The target is a DUF302 domain-containing protein from Bacillota: MAELDYTVATDKPVDEAIQALQSALAERKFSALWHLHVNEKLREKGFHLEPDFHIFEVCNPAKAKQALETDQKVGYLLPCKIVVYSDRNDGNRTKIGLLRPQTLIGLLDDERFRDLANEVEQELRAVVDAAAR

The starting binder is a nanobody, numbered sequentially along its chain: QVQLVETGGGLVQPGGSLRLSCAASGFGIFIFLMGWARQVPGKGLEWVSYIFDNGNAGYQDSVKGRFTISRDNAKSTVYLQMNSLKPEDTAVYYCATIAFDLDEGKLGLSWGQGTQVTVSS

The predicted pose of the binder on its target:
């Protein structure tokens, strides 16, 4: 099975990696639609998670418009999730990971979005790489 | 690790309805996708329907308009309402998740034990 994610490490602490990610997204005209700090959410429910963990859903509005014009029923099928976390199993190194649109669309066998998924994956890999530098 | 508990399978006549449920549990996980795949006798495993954490859903063409997937994020539960069932829908239906294990730092695909759906006169 193809890897579900594209993940890179950085020497930046998590908060600096997040700032770099946001800058790299903006340079490629992506916006963060929402951001979840998982530790805060779990703490509200009485649970504790030691690794610092953040999830972002990101979108390029022009590409989202293109998808909706192709098939309005499926405009949100492409999950563009990026995670930033400290990896306890690798010396608490900061990791930046992308849920791969190419792999997800291939797994779900949804050819309507194959070309868009390929394009978005290349853009978001460049974002992740830039954020990690 | 994600634990998946499926319910709702059974025997039904053609044209009938069933509702499948799957509850996911586990500490230290984030679930991106929940859905259903089926194993039709003599065939491989095929996706039936899926739903992301944001509510976006997809369907295999053969079930579109007959099946409806929904998700209750507060209960980490996915449902598949199956209407207008046909003999060709006879299969073992498996609940599946794509989830991130926050402690391991890994994405993974997890499966339930399966529930039999039989559509027969």
């Amino acid at each position: 099975m193809a890897e579900l994610d594209y993940t890179v490490a950085t020497d930046k602490p998590v908060d600096e990696a997040i700032q770099a990610l946001q800058s790299a997204l903006a340079e490629r005209k992506f916006s963060a639609l929402w951001h979840l700090h998982v530790n805060e959410k779990l703490r509200e429910k009485g649970f504790h998670l030691e690794p610092d963990f953040h999830i972002f859903e990101v979108c390029n509005p022009a590409k989202a418009k293109q998808a909706l014009e192709t098939d309005q029923k499926v405009g949100y099928l492409l999950p563009c999730k990026i995670v930033v976390y400290s990896d306890r199993n690798d010396g608490n190194r900061t990791k930046i990971g992308l849920l791969r649109p190419q792999t997800l669309i291939g797994l779900l066998d949804d050819e309507r979005f194959r070309d868009l998924a390929n394009e978005v994956e290349q853009e978001l890999r460049a974002v992740v790489d830039a954020a990690a530098r | 690790q994600v634990q998946l508990v499926e319910t709702g399978g059974g025997l039904v006549q053609p044209g009938g309805s069933l509702r499948l449920s799957c509850a996911a549990s586990g500490f230290g996980i984030f679930i991106f996708l929940m859905g259903w795949a089926r194993q039709v006798p003599g065939k491989g495993l095929e996706w039936v329907s899926y739903i992301f954490d944001n509510g976006n859903a997809g369907y295999q063409d053969s079930v579109k308009g007959r099946f409806t997937i929904s998700r209750d994020n507060a209960k980490s539960t996915v449902y598949l309402q199956m209407n207008s069932l046909k003999p060709e829908d006879t299969a073992v239906y498996y609940c599946a998740t794509i989830a991130f294990d926050l402690d391991e730092g890994k994405l993974g695909l997890s499966w339930g034990q399966g529930t039999q759906v039989t559509v027969s006169s």

The site spans the target's strands and neighbouring helices and loops, and mixes hydrophobic side chains with charged ones. Every structure and outcome here comes from computation, with nothing measured. The starting design, our first running best, has no reliable modelled pose.

What does Phe32Leu + Gly108Ser do in the binder's CDR1 and CDR3?

Result: The pair underperforms in silico and is dropped. One edit shrinks an aromatic side chain and the other adds a hydroxyl, but neither design docks convincingly, so contacts cannot explain the difference.

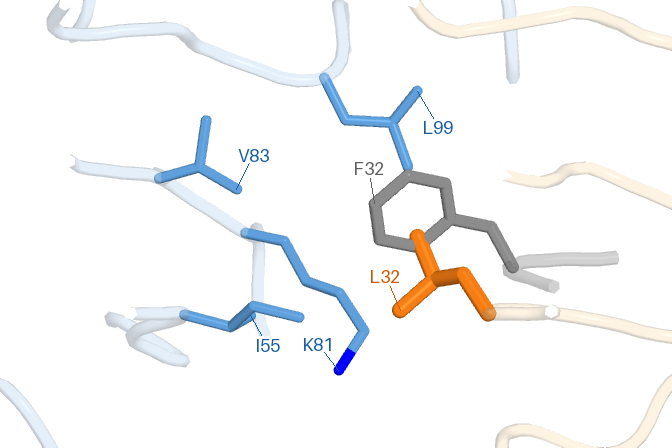
Phe32Leu near target Ile55, Lys81, Val83 and Leu99, with the old side chain gray, the new one orange and target residues blue. The close-ups each come from a single predicted structure, whose polar contacts are dashed; a bond that most other predictions lack is treated as absent in the text.

How does Leu102Ile + Asp103Trp fare in CDR3?

Result: It is predicted to be advantageous and becomes the running best. A defined pose emerges, with Ile102 against target Val38, Leu49 and Phe53, and Trp103 against target Leu49 and Arg88. A branched hydrocarbon and a broad ring plausibly suit this greasy patch, though their contributions cannot be separated.

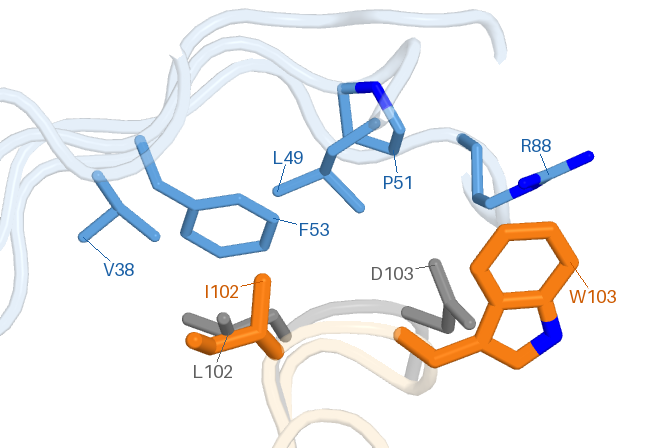
Leu102Ile + Asp103Trp with target Val38, Leu49, Pro51, Phe53 and Arg88.

What happens with Gly28Leu in CDR1?

Result: This edit outperforms the running best in silico and is kept. Glycine made no lasting contact, whereas leucine rests on the target's helical Leu42, probably burying more hydrophobic surface. Binder Trp47 also gains contact with target Leu107.

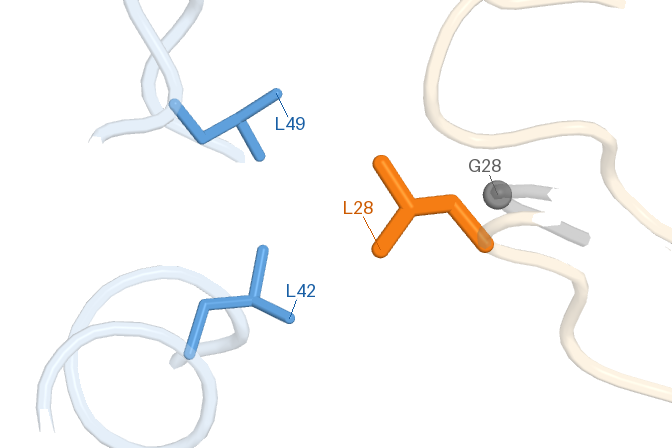
Gly28Leu beside target Leu42 and Leu49.

And Gly105Thr in CDR3?

Result: Threonine is predicted to be advantageous and is carried forward. Glycine offered a backbone hydrogen bond to target Tyr85. Threonine instead packs against target Tyr85 and Asp87 and hydrogen-bonds to Asp87 and Asn89, so its methyl and hydroxyl seem to suit this partly polar edge.

Nearby, binder Trp103 gains backbone hydrogen bonds to target Arg88 and Asn89 while leaving Leu49. Binder Phe100 loses target Val83, and binder Glu104 loses a bond to Asn89.

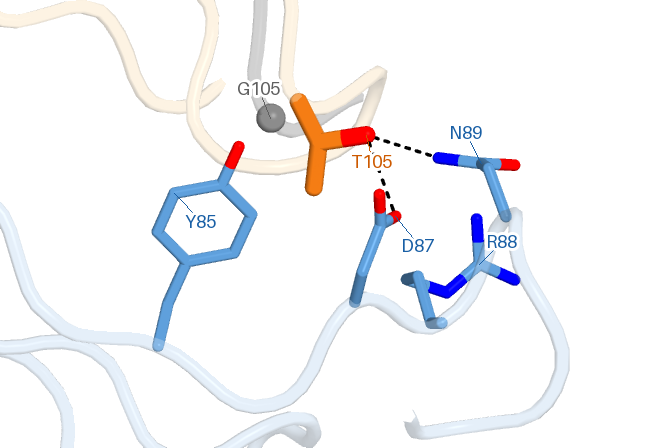
Gly105Thr with target Tyr85, Asp87, Arg88 and Asn89.

Where does Phe100Met + Gly108Ser take CDR3?

Result: The pair is predicted to be tolerated, leaving the running best in place. Methionine retains phenylalanine's contact with target Phe53 but not Tyr85, and serine, like glycine, only grazes target Leu4. Binder Trp103 trades its bond to target Asn89 for packing on Leu49 and Pro51, so gains and losses may cancel.

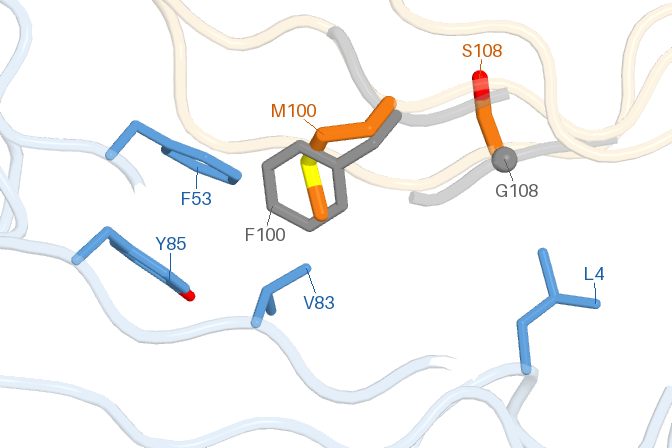
Phe100Met + Gly108Ser with target Leu4, Phe53, Val83 and Tyr85.

What follows from Leu28Lys in CDR1?

Result: Lysine is predicted to be severely damaging and is rejected. Leucine lay against target Leu42 and Leu49, while lysine finds no stable partner, and binder Phe30 loses target Leu36. Like the earlier glycine comparison, this suggests that the position benefits from a hydrophobic side chain.

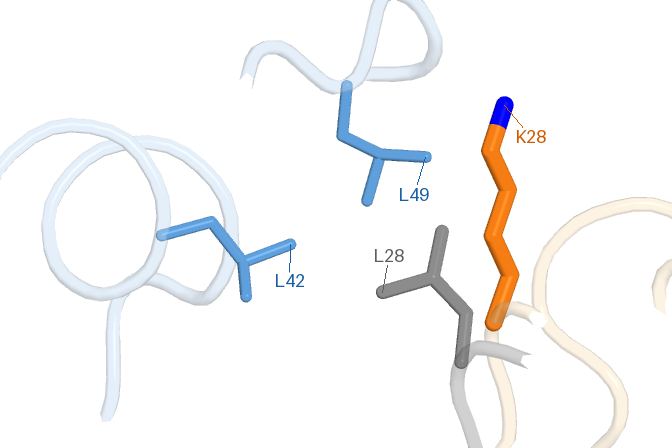
Leu28Lys beside target Leu42 and Leu49.

What about Phe32Leu + Trp103Asp, in CDR1 and CDR3?

Result: The combination underperforms by a wide margin in silico, and we discard it. Phe32 had packed on target Lys81 and Leu99, and Trp103 on target Arg88, but now no trustworthy pose remains. Two aromatic surfaces disappear together, so neither edit can take the blame alone.

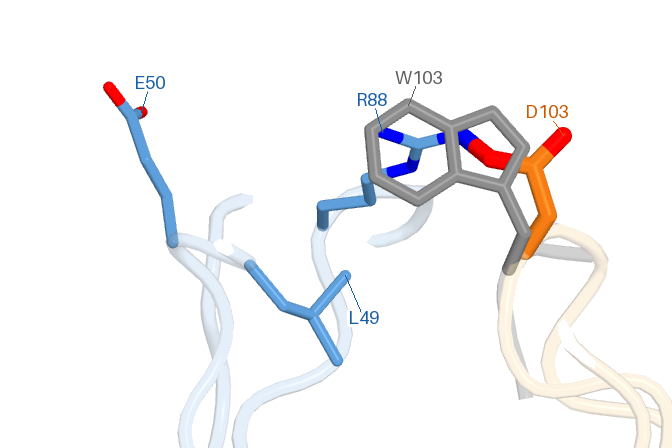
Trp103Asp with target Leu49, Glu50 and Arg88.

How does the model respond to Asn54Val + Trp103Tyr, in CDR2 and CDR3?

Result: The pair is predicted to be damaging and is set aside. Valine packs on target Pro79, where asparagine only brushed Pro79 and Glu57. Tyrosine still leans on and hydrogen-bonds to target Arg88, but tryptophan's backbone bonds to Arg88 and Asn89 are gone. That loss could matter, although valine may share responsibility.

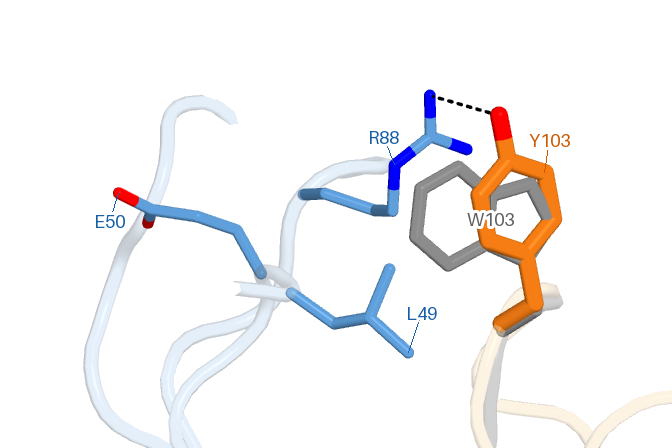
Trp103Tyr with target Leu49, Glu50 and Arg88.

What does one hydroxyl do in the CDR1 edit Phe32Tyr?

Result: Tyrosine underperforms in silico, so phenylalanine stays. The ring keeps target Lys81 and Leu99, adds Pro79 and Leu104, and hydrogen-bonds to the Pro79 backbone. Elsewhere the picture is mixed, with losses including binder Phe30 on target Leu36 and binder Trp103's bond to target Asn89. Accommodating the hydroxyl may shift the binder, so extra local contacts need not help.

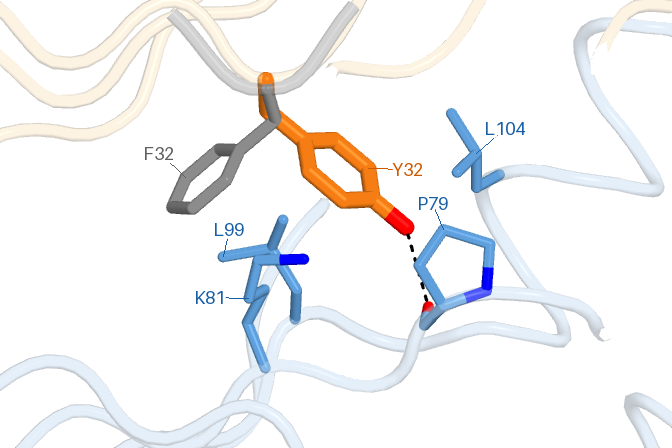
Phe32Tyr among target Pro79, Lys81, Leu99 and Leu104.

What comes of Phe100Met + Leu107Met in CDR3?

Result: This pair outperforms in silico and becomes the running best. Met100 preserves packing on target Phe53 and Tyr85. Binder Leu107 touched target Leu4 and Asp5, whereas Met107 reaches Asp5, Val83 and Leu99. Its longer, flexible chain may fit the strand surface better. Phe100Met appeared earlier in a neutral pair, which hints at a role for Met107, but neither edit is tested alone.

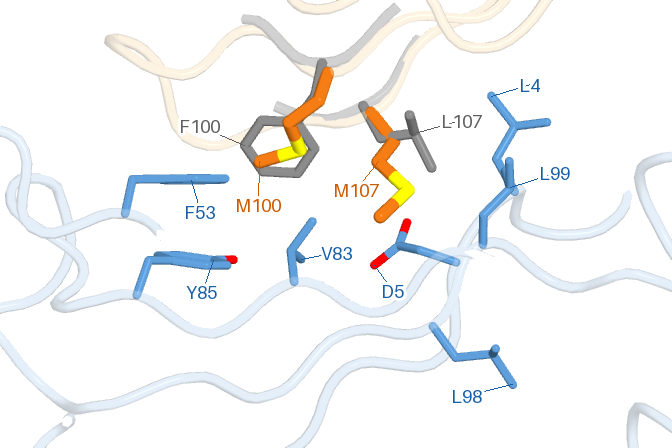
Leu107Met + Phe100Met with target Leu4, Asp5, Phe53, Val83, Tyr85, Leu98 and Leu99.

How does Trp103Gln fare by itself in CDR3?

Result: It is predicted to be strongly damaging and is not kept. Glutamine scarcely reaches target Arg88, and the backbone bonds to Arg88 and Asn89 vanish. Binder Phe27 and Ile102 also lose target Leu49 and Pro51, respectively. This single edit suggests that the indole, lying against arginine, steadies the surrounding interface.

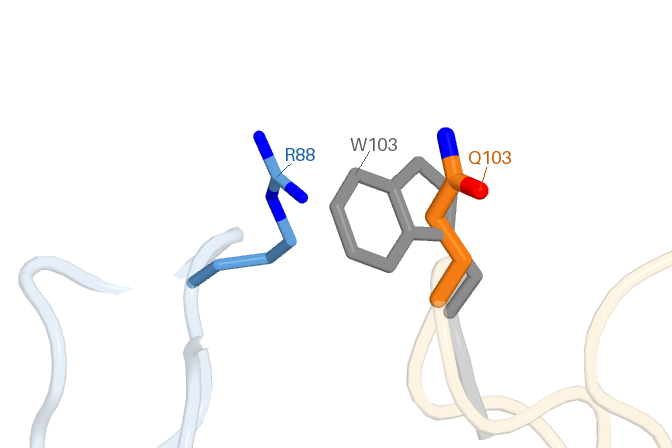
Trp103Gln beside target Arg88.

And Ile102Trp, next door in CDR3?

Result: The variant falls far short of the running best in silico and is dropped. Isoleucine nestled among target Val38, Pro51 and Phe53, but with tryptophan the model cannot settle on a pose. The likely reading is that this hydrophobic recess has too little room for an indole.

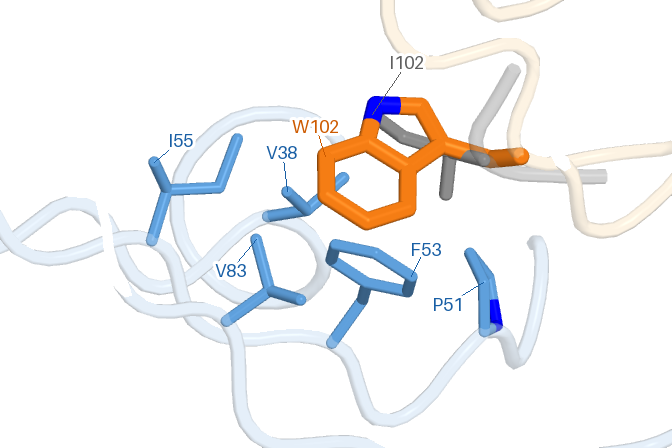
Ile102Trp laid onto the earlier design's pose, with target Val38, Pro51, Phe53, Ile55 and Val83.

What is the effect of Phe27Asn + Asp53Gln, in CDR1 and CDR2?

Result: Together they are predicted to be highly damaging, and both are rejected. Phe27 packed on target Leu49, and Asp53 formed a salt bridge with target Lys81 despite the like charge of nearby Glu57. Neither replacement holds a contact. Lost packing, lost charge pairing or both could be responsible.

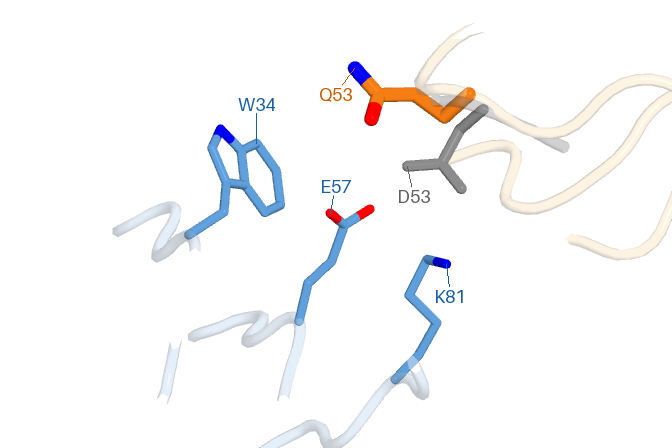
Asp53Gln with target Trp34, Glu57 and Lys81.

What happens to CDR3 with Trp103Glu + Thr105Asn?

Result: The pair underperforms heavily in silico and is discarded. Glutamate might seem a natural partner for target Arg88, yet it makes no persistent contact. Asn105 keeps target Tyr85 and the bond to Asp87, but loses packing on Asp87 and the bond to Asn89. The outcome resembles Trp103Gln, so losing the ring may be explanation enough.

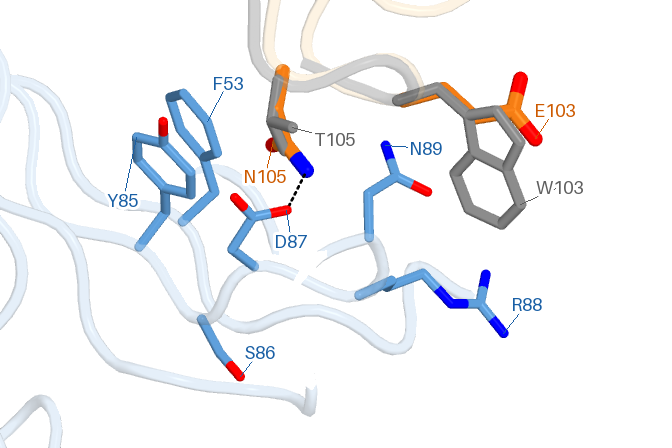
Thr105Asn + Trp103Glu with target Phe53, Tyr85, Ser86, Asp87, Arg88 and Asn89.

How does Asp53Ser + Ile102Arg fare, in CDR2 and CDR3?

Result: It is predicted to be severely damaging, and the running best stands. No dependable pose survives. Serine cannot form the salt bridge to target Lys81, and arginine brings bulk and charge to the spot between target Val38, Pro51 and Phe53. Either could be costly.

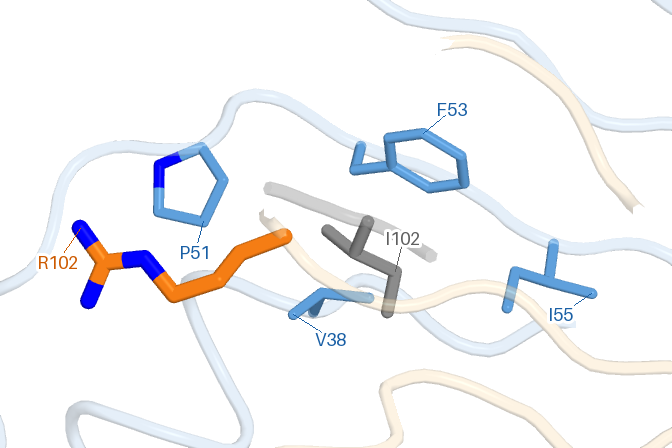
Ile102Arg laid onto the earlier design's pose, with target Val38, Pro51, Phe53 and Ile55.

What does Tyr50Gly do in CDR2?

Result: The edit is predicted to be tolerated but brings no gain, so it is not adopted. Tyrosine packed on target Leu108 and hydrogen-bonded to Asp110, and glycine does neither. Binder Asn56 picks up target Gly75 and Tyr76, which may compensate, or the tyrosine may simply contribute little.

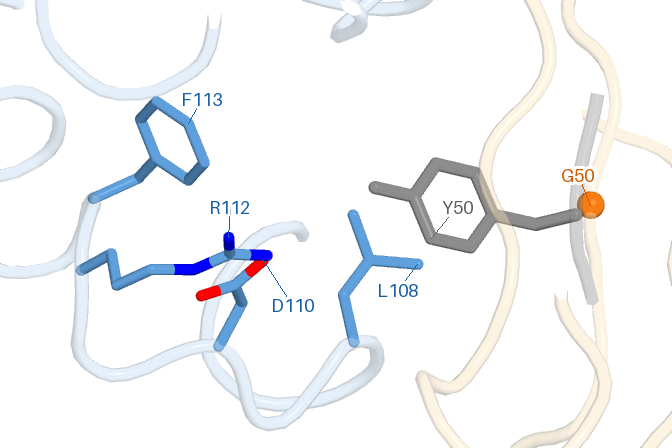
Tyr50Gly with target Leu108, Asp110, Arg112 and Phe113.

The overall best carries Gly28Leu + Phe100Met + Leu102Ile + Asp103Trp + Gly105Thr + Leu107Met. It far outperforms the start in silico and has a confidently predicted interface: QVQLVETGGGLVQPGGSLRLSCAASGFLIFIFLMGWARQVPGKGLEWVSYIFDNGNAGYQDSVKGRFTISRDNAKSTVYLQMNSLKPEDTAVYYCATIAMDIWETKMGLSWGQGTQVTVSS

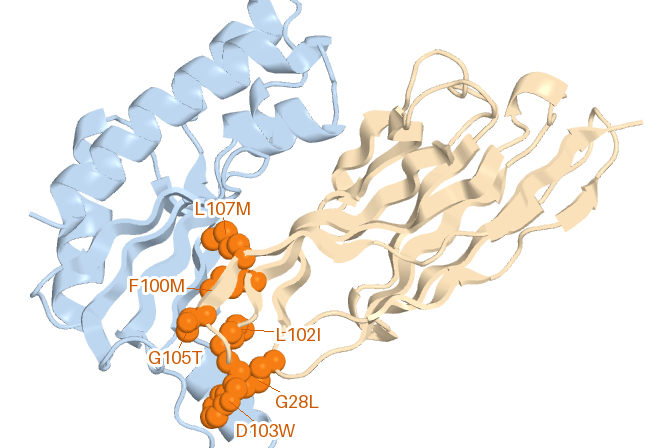
The whole final complex, with the target pale blue, the binder pale orange and side chains that differ from the start as orange spheres.

So what does this target want? In CDR3, the predictions favor a compact hydrophobe at binder position 102 against target Val38, Pro51 and Phe53, tryptophan at 103 against target Arg88, and threonine at 105 bonding to target Asp87 and Asn89. Methionines at binder positions 100 and 107 are favored as a pair on the target's strands.

In CDR1, they favor leucine at 28 against target Leu42, and phenylalanine over tyrosine at 32. Binder Phe27 and the salt bridge from binder Asp53 to target Lys81 look worth keeping, though both were altered only alongside other edits. Binder Tyr50 appears dispensable.

The predictions argue against lysine at binder position 28, extra bulk at 102, and replacing the ring at 103 with a smaller polar or acidic side chain.